Q: The target is a TF-B3 domain-containing protein from Cannabis sativa: MMTNNINKVSDKVRKATMERAKELTSGSELDFPTFLKSMNPSNITEGFWLALPNDFCTKNLSKKDEIITLKDKRGNEYEAKYLAESRTLSNGWKSFARDHYLNDGDVLCFRLIQPLVFEGKNNESEINEGLS

The starting nanobody, numbered sequentially like the target, is: QVQLQESGGGVVGPGGSLRLACAFSGRTFNLHSIAWFRQTPGEERDFVAAIVWESGSPSYGDFVEGRFTITRDNAKNTVNLQMNFLKPEDTADYYCAAMVYIDDDDFESYWGQGTQVTVSS

Computed backbone of the complex, before any changes:
Amino acid sequence: MMTNNINKVSDKVRKATMERAKELTSGSELDFPTFLKSMNPSNITEGFWLALPNDFCTKNLSKKDEIITLKDKRGNEYEAKYLAESRTLSNGWKSFARDHYLNDGDVLCFRLIQPLVFEGKNNESEINEGLS
Amino acid sequence: QVQLQESGGGVVGPGGSLRLACAFSGRTFNLHSIAWFRQTPGEERDFVAAIVWESGSPSYGDFVEGRFTITRDNAKNTVNLQMNFLKPEDTADYYCAAMVYIDDDDFESYWGQGTQVTVSS
């Protein structure tokens, strides 16, 4: 019996989605500090908080807790609490994830376009992956 | 996988104290942090406190205002939340959660079943 996890994408799909996101981000996104983050169930169906890359946080974010604005491409704004000691987004992140229908394996591009303001862009994971 | 079990909830009068415990087990070699959240019916979860496992550094939600203290006990794989000066507004289900790195940039969260705290006169 083949074991399927229809709620999780394969490692192959995750890697392909990340590589595509990197291609789409190069050049045009370098105006601002930027990172890519791959979504997993703990961020989107089970979770409520999102760990941010260590290097990015050290270089670009405050050492104190802050309210960060997440802005989507339509200009909608979401407030999320940045917990500096753990380098995570907590309260408010879930609303962004739900409103954008984020799925396992999606890759978000975060651009710090102003102090305490991120623009988020979703790169969907499931366009070209078959059952493996 | 990480399994978490909360304990220590109950009923207390205003100004009282409670001590919550979160016992965890399983694959913890990439454990980043343990946190407490709380939730009232119809609302999103509120961040209460977190502790970074390796350093022991704590963080607190704004509403805590110095009333709660998160600590770890490495020997027992537990995280405790000492709650003092409890108010009726602190009434909620309290959840323990673990953030575990899968790799440098990815993580998963694991959740306990929750323990009820009721502050009533």

A: Every structure and binding outcome here comes from computation, and nothing has been measured.

Q: What does Phe29Ser/Phe107Pro/Ser109Asp do to the nanobody? In CDR1, Phe29 has no steady contact. In CDR3, Phe107 packs against target Ala51 and hydrogen-bonds through its backbone to target Asn40, while Ser109 grazes target Ser42, Glu46 and Trp49.

A: The combination is predicted to be damaging. No reliable pose emerges, so contacts cannot explain the loss.

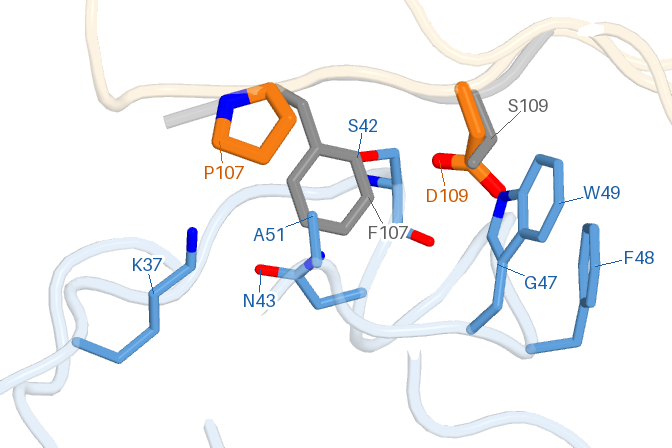
Phe107Pro and Ser109Asp are laid onto the parent's pose near target Ser42, Trp49 and Ala51, with old side chains gray, new ones orange and target residues blue. In every panel, a dashed line is a polar contact in that particular model; the text counts only contacts that most of the models share.

Q: What about Tyr101Arg/Asp106Ser/Phe107Asp/Ser109Asp, all in CDR3? Tyr101 has no steady partner, and Asp106 brushes target Lys37, Ser38 and Asn40.

A: It is predicted to be tolerated, about level with the parent, which stays. The pose shifts, Asp107 forms a salt bridge with target Lys37, and Asp109 hydrogen-bonds to target Ser42. Arg101 bonds to the target's Leu52 backbone but approaches the like-charged Lys37, so gains and costs may cancel.

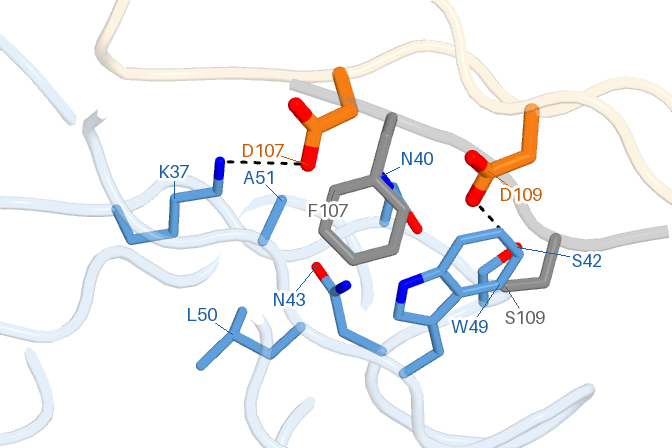
Phe107Asp and Ser109Asp are shown with target Lys37, Ser42 and Ala51.

Q: And Glu108His/Ser109Gln? Glu108, in CDR3, forms a salt bridge with target Lys8.

A: Computed binding goes down, and the complex cannot be placed with confidence. Removing the acid that pairs with the lysine may contribute, but neither mutation is isolated.

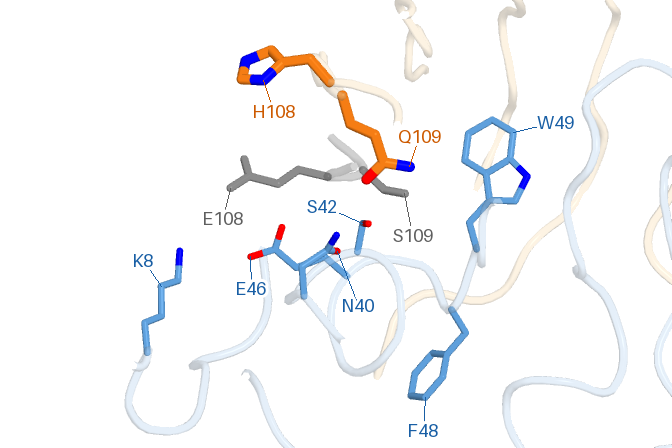
Glu108His and Ser109Gln appear with target Lys8, Ser42 and Trp49.

Q: How does Asp105Glu/Ser109Arg fare? The backbone of CDR3's Asp105 hydrogen-bonds to target Lys37.

A: The calculation disfavors it. Both side chains grow longer, but without a dependable pose the cause remains unclear.

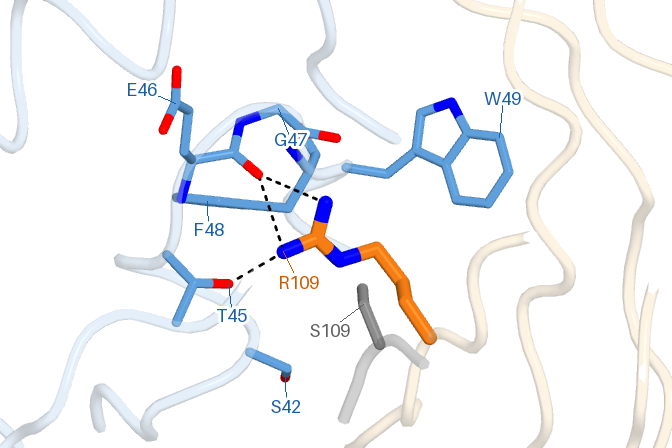
Ser109Arg is drawn near target Ser42, Glu46 and Trp49.

Q: What happens with Ser33Pro/Ser57Ala/Ser59Thr/Ser109Tyr? CDR1's Ser33 skims target Trp49, and in CDR2, Ser57 grazes target Glu85 while Ser59 rests against it.

A: The candidate is about even by the score, so the parent remains. Pro33 packs against target Trp49 and Ser86, and Tyr109 against target Ser42, Glu46 and Gly47. That added packing may be offset as Ala57 and Thr59 lose touch with target Glu85 and Phe107 loses its backbone bond.

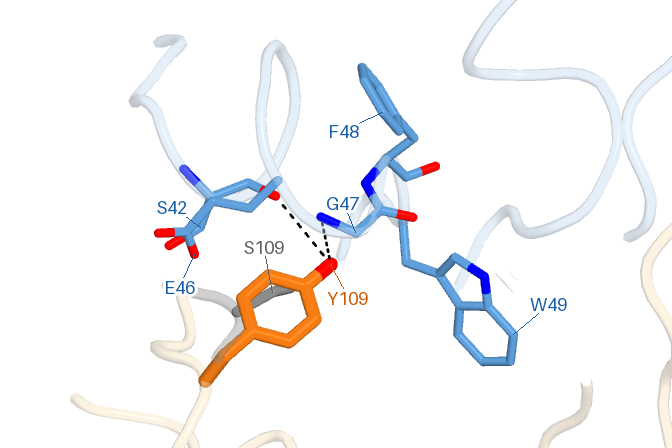
Ser109Tyr is shown beside target Ser42, Glu46 and Gly47.

Q: And Ser33Arg/Val52Ile/Asp105Ala? Val52, in CDR2, lies against the target's helical Glu85 and Ser86.

A: Computed binding goes down sharply, with no trustworthy pose. A long, charged arginine may fit poorly beside target Trp49, though either companion mutation could be responsible.

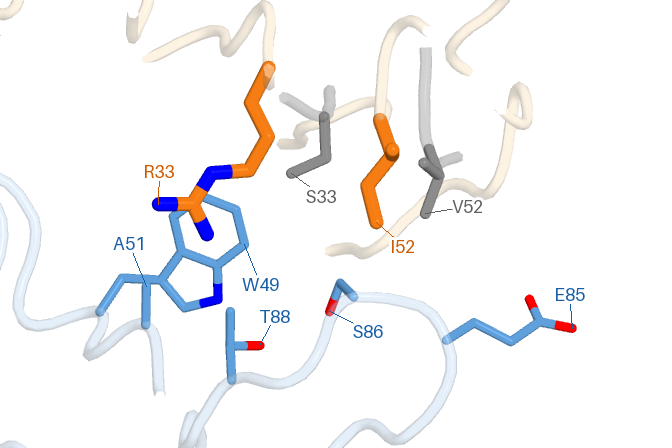
Ser33Arg and Val52Ile appear with target Trp49, Glu85 and Ser86.

Q: What comes of His32Asn/Ser109Asp? CDR1's His32 packs against target Ser86.

A: This pair is predicted to be advantageous and becomes the parent. Asn32 keeps that packing, and Asp109 hydrogen-bonds to target Ser42. The pose shifts, letting Tyr101 bond to the target's Ser86 backbone and the Asp104 backbone to target Arg87. Since Asp109 also occurs in candidates that bring no gain, its value may depend on its companions.

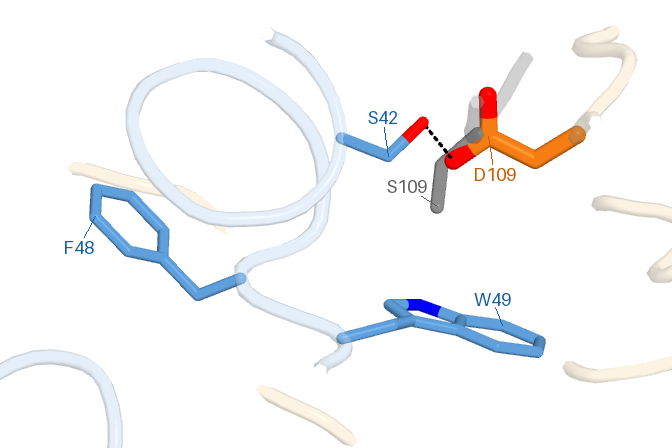
Ser109Asp is drawn with target Ser42, Phe48 and Trp49.

Q: How about Met99Arg/Asp103Gly/Phe107Pro in CDR3? Met99 packs against target Trp49 and Thr88, Asp103 has no steady contact, and Phe107 now lies against target Ser42, Trp49 and Ala51.

A: The calculation favors it, and all three carry forward. Arg99 retains the tryptophan packing and adds hydrogen bonds to the target's Trp49 backbone and Thr88, plausibly because it combines a long hydrocarbon stem with a polar tip. Pro107 keeps the contact with target Ala51, and Gly103 makes none. Pro107 and Asp109 now coexist, which casts suspicion on Phe29Ser in the first candidate, although the background differs.

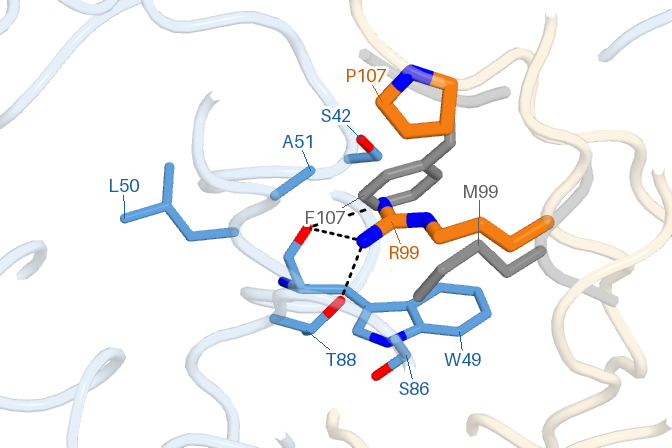
Met99Arg and Phe107Pro are shown with target Trp49, Ala51 and Thr88.

Q: What does Ser33Tyr/Ser57Tyr do? Ser33 lightly touches target Trp49 and Ser86, and Ser57 target Glu85.

A: It is far inferior by the score. Tyr33 packs against target Ser86 and Tyr57 against target Glu85, but Asn32 loses both its Ser86 packing and a hydrogen bond it has in the parent to the target's Glu85 backbone. The rings may crowd it off this helix.

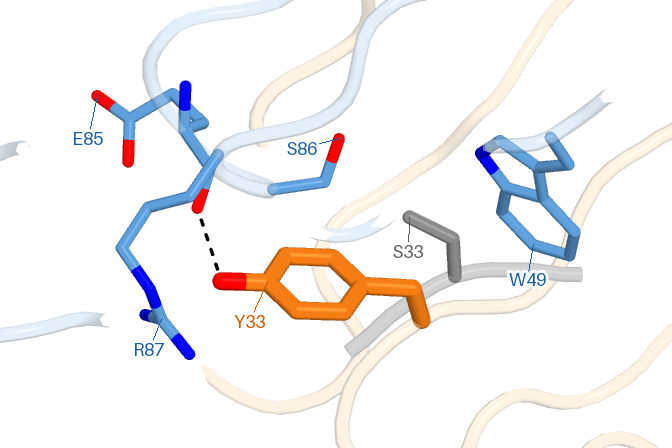
Ser33Tyr appears near target Trp49, Glu85 and Ser86.

Q: And Asp104Thr/Pro107Lys? Asp104 packs against and hydrogen-bonds to target Asn54, close to the like-charged target Asp55. Pro107 rests on target Ala51.

A: The pair is predicted to be severely damaging. Lys107 adds bonds to target Asn54 and the Leu52 backbone, yet Thr104 only grazes that asparagine. Asp106 loses a salt bridge to target Lys37, and Asn32 its bond to the target's Glu85 backbone. Replacing a rigid proline with a flexible cation may unsettle the loop.

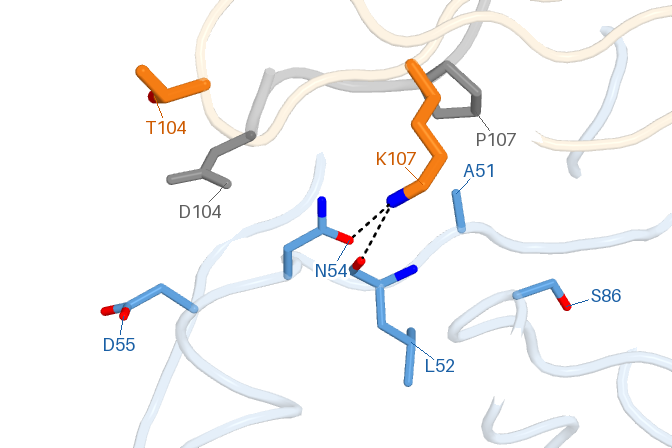
Pro107Lys and Asp104Thr are drawn with target Ala51, Leu52, Asn54 and Asp55.

Q: What about Asn32His/Ser57Arg/Tyr101Asp/Asp104Tyr? Asn32 holds target Glu85 and Ser86, while Tyr101 packs against target Ala51 and Arg87 and bonds to the Ser86 backbone.

A: Computed binding goes down steeply. Arg57 gains a salt bridge with target Glu85, but His32 lacks the backbone bond, and neither Asp101 nor Tyr104 keeps a steady contact. Losing those CDR3 anchors probably outweighs the new charge pair.

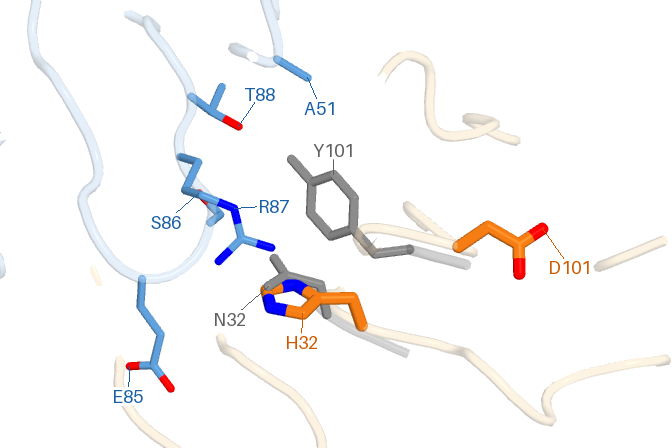
Asn32His and Tyr101Asp are shown with target Ala51, Glu85, Ser86 and Arg87.

Q: How does Ser59Asn/Asp104Asn fare? Ser59 now packs against Leu83 on a target strand, and Asp104 still sits by target Asn54 and Asp55.

A: It is superior by the score and becomes the parent. Asn59 keeps the leucine contact and reaches target Lys81 with packing and a hydrogen bond. Asn104 touches the target only lightly, but its neutral amide may relieve repulsion from Asp55. Either mutation could supply the gain.

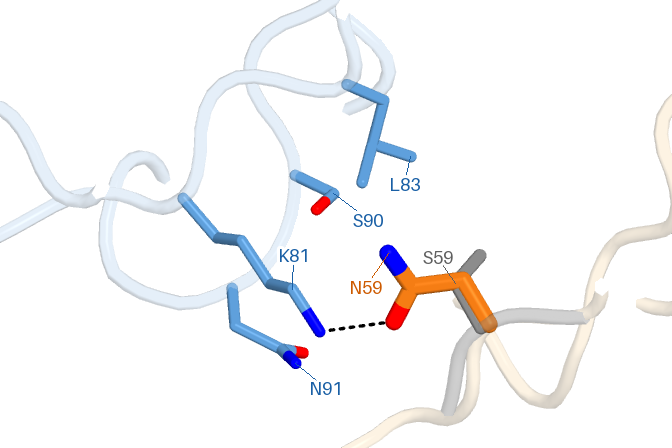
Ser59Asn appears with target Lys81, Leu83 and Ser90.

Q: And Asn32His/Asn104Asp? Asn32 bonds to the target's Glu85 backbone and packs against Ser86, while Asn104 brushes target Asn54 and Asp55.

A: The calculation disfavors this pair. His32 keeps its predecessor's contacts and Asp104 skims target Asn54, so local contacts explain little. Farther away, framework Glu44 and Arg45 lose contacts with the target loop at Thr45 and Gly47, suggesting a subtle change in fit.

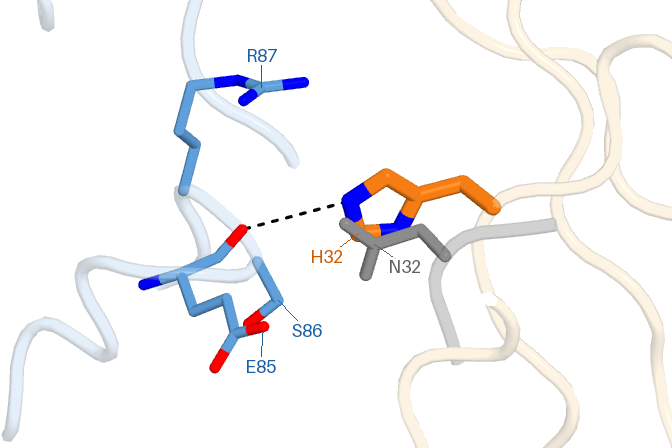
Asn32His is drawn beside target Glu85, Ser86 and Arg87.

Q: What happens with Ser33Leu/Glu54Lys/Pro58Asn/Asn59Ser? Ser33 grazes target Trp49 and Ser86, CDR2's Glu54 and Pro58 have no steady partners, and Asn59 contacts target Lys81 and Leu83.

A: Computed binding goes up, and this candidate becomes the parent. Leu33 packs among target Trp49, Leu83, Ser86 and Thr88, apparently filling a partly hydrophobic space that serine leaves open. The Asn58 backbone takes over the bond to target Lys81, while Ser59 lies against target Leu83 and bonds to Ser90. Lys54 has no steady contact. Leu33 is an appealing explanation, but it is not isolated.

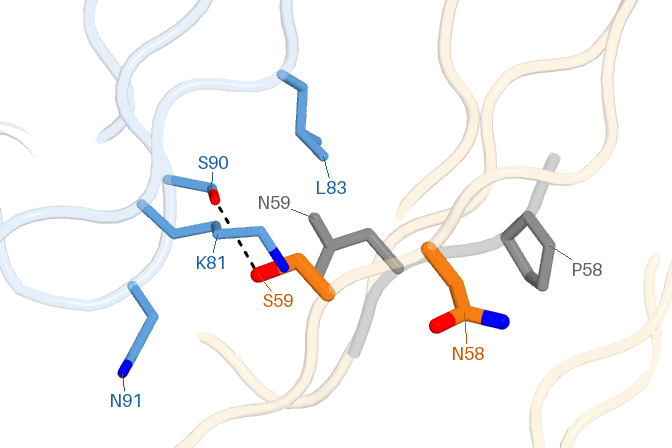
Asn59Ser and Pro58Asn are shown with target Lys81, Leu83 and Ser90.

Q: What does Ser59Tyr/Ala97Asp do? Ser59 contacts target Leu83 and Ser90, and CDR3's Ala97 packs against target Trp49.

A: It is strongly disfavored by the calculation. Tyr59 packs against target Asp65 and Leu83 but lacks the Ser90 bond, and Asp97 loses the tryptophan. The pose shifts, pulling Leu33 off target Leu83 and Thr88. Both added bulk and a charge at a hydrophobic contact are plausible causes.

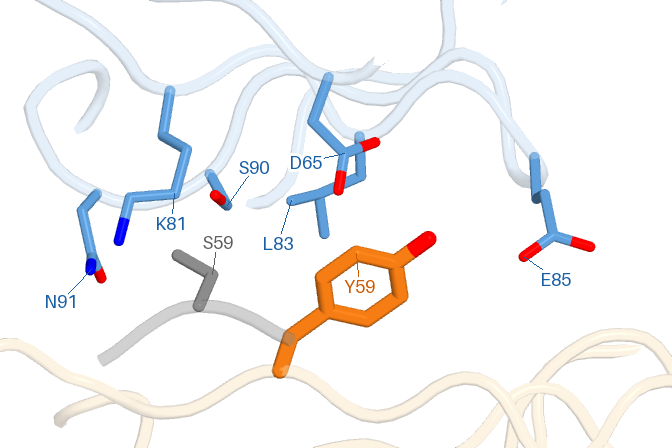
Ser59Tyr appears with target Asp65, Leu83 and Ser90.

Q: Which design comes out best overall?

A: The current parent, carrying His32Asn/Ser33Leu/Glu54Lys/Pro58Asn/Met99Arg/Asp103Gly/Asp104Asn/Phe107Pro/Ser109Asp, is far superior to the start by the score and has a confidently predicted interface. Its sequence is: QVQLQESGGGVVGPGGSLRLACAFSGRTFNLNLIAWFRQTPGEERDFVAAIVWKSGSNSYGDFVEGRFTITRDNAKNTVNLQMNFLKPEDTADYYCAARVYIGNDDPEDYWGQGTQVTVSS

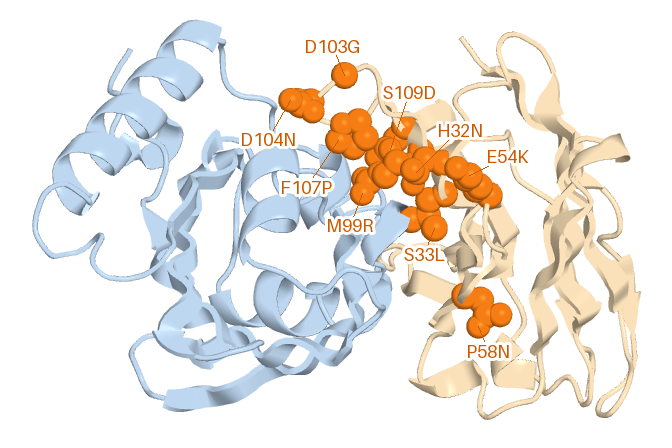
The whole final complex shows the target in pale blue and the nanobody in pale orange, with side chains that differ from the start as orange spheres.

Q: What does this target want from a binder?

A: The predictions favor close packing around target Trp49, supplied by the nanobody's Leu33, Ala35, Phe37, Ala97 and Arg99, with the arginine also bonding to target Thr88. At target Glu85 and Ser86, they favor a compact amide at binder position 32 and a tyrosine at 101 that both packs and hydrogen-bonds. A small polar residue at binder position 59, serine or asparagine, suits the surface around target Leu83.

In CDR3, the favored arrangement puts Pro107 on target Ala51, neutral Asn104 by target Asn54, and Asp109 against target Trp49. Acids meet the target's positive charges: Asp106 pairs with target Lys37, and framework Glu44 and Asp46 with target Arg98 and Lys94.

Because mutations come in groups, the warnings apply to combinations. The predictions disfavor those that put arginine or tyrosine at binder position 33, tyrosine at 59, an acid at 97 or 101, or lysine at 107, and new contacts bring no predicted gain in candidates that sacrifice these anchors.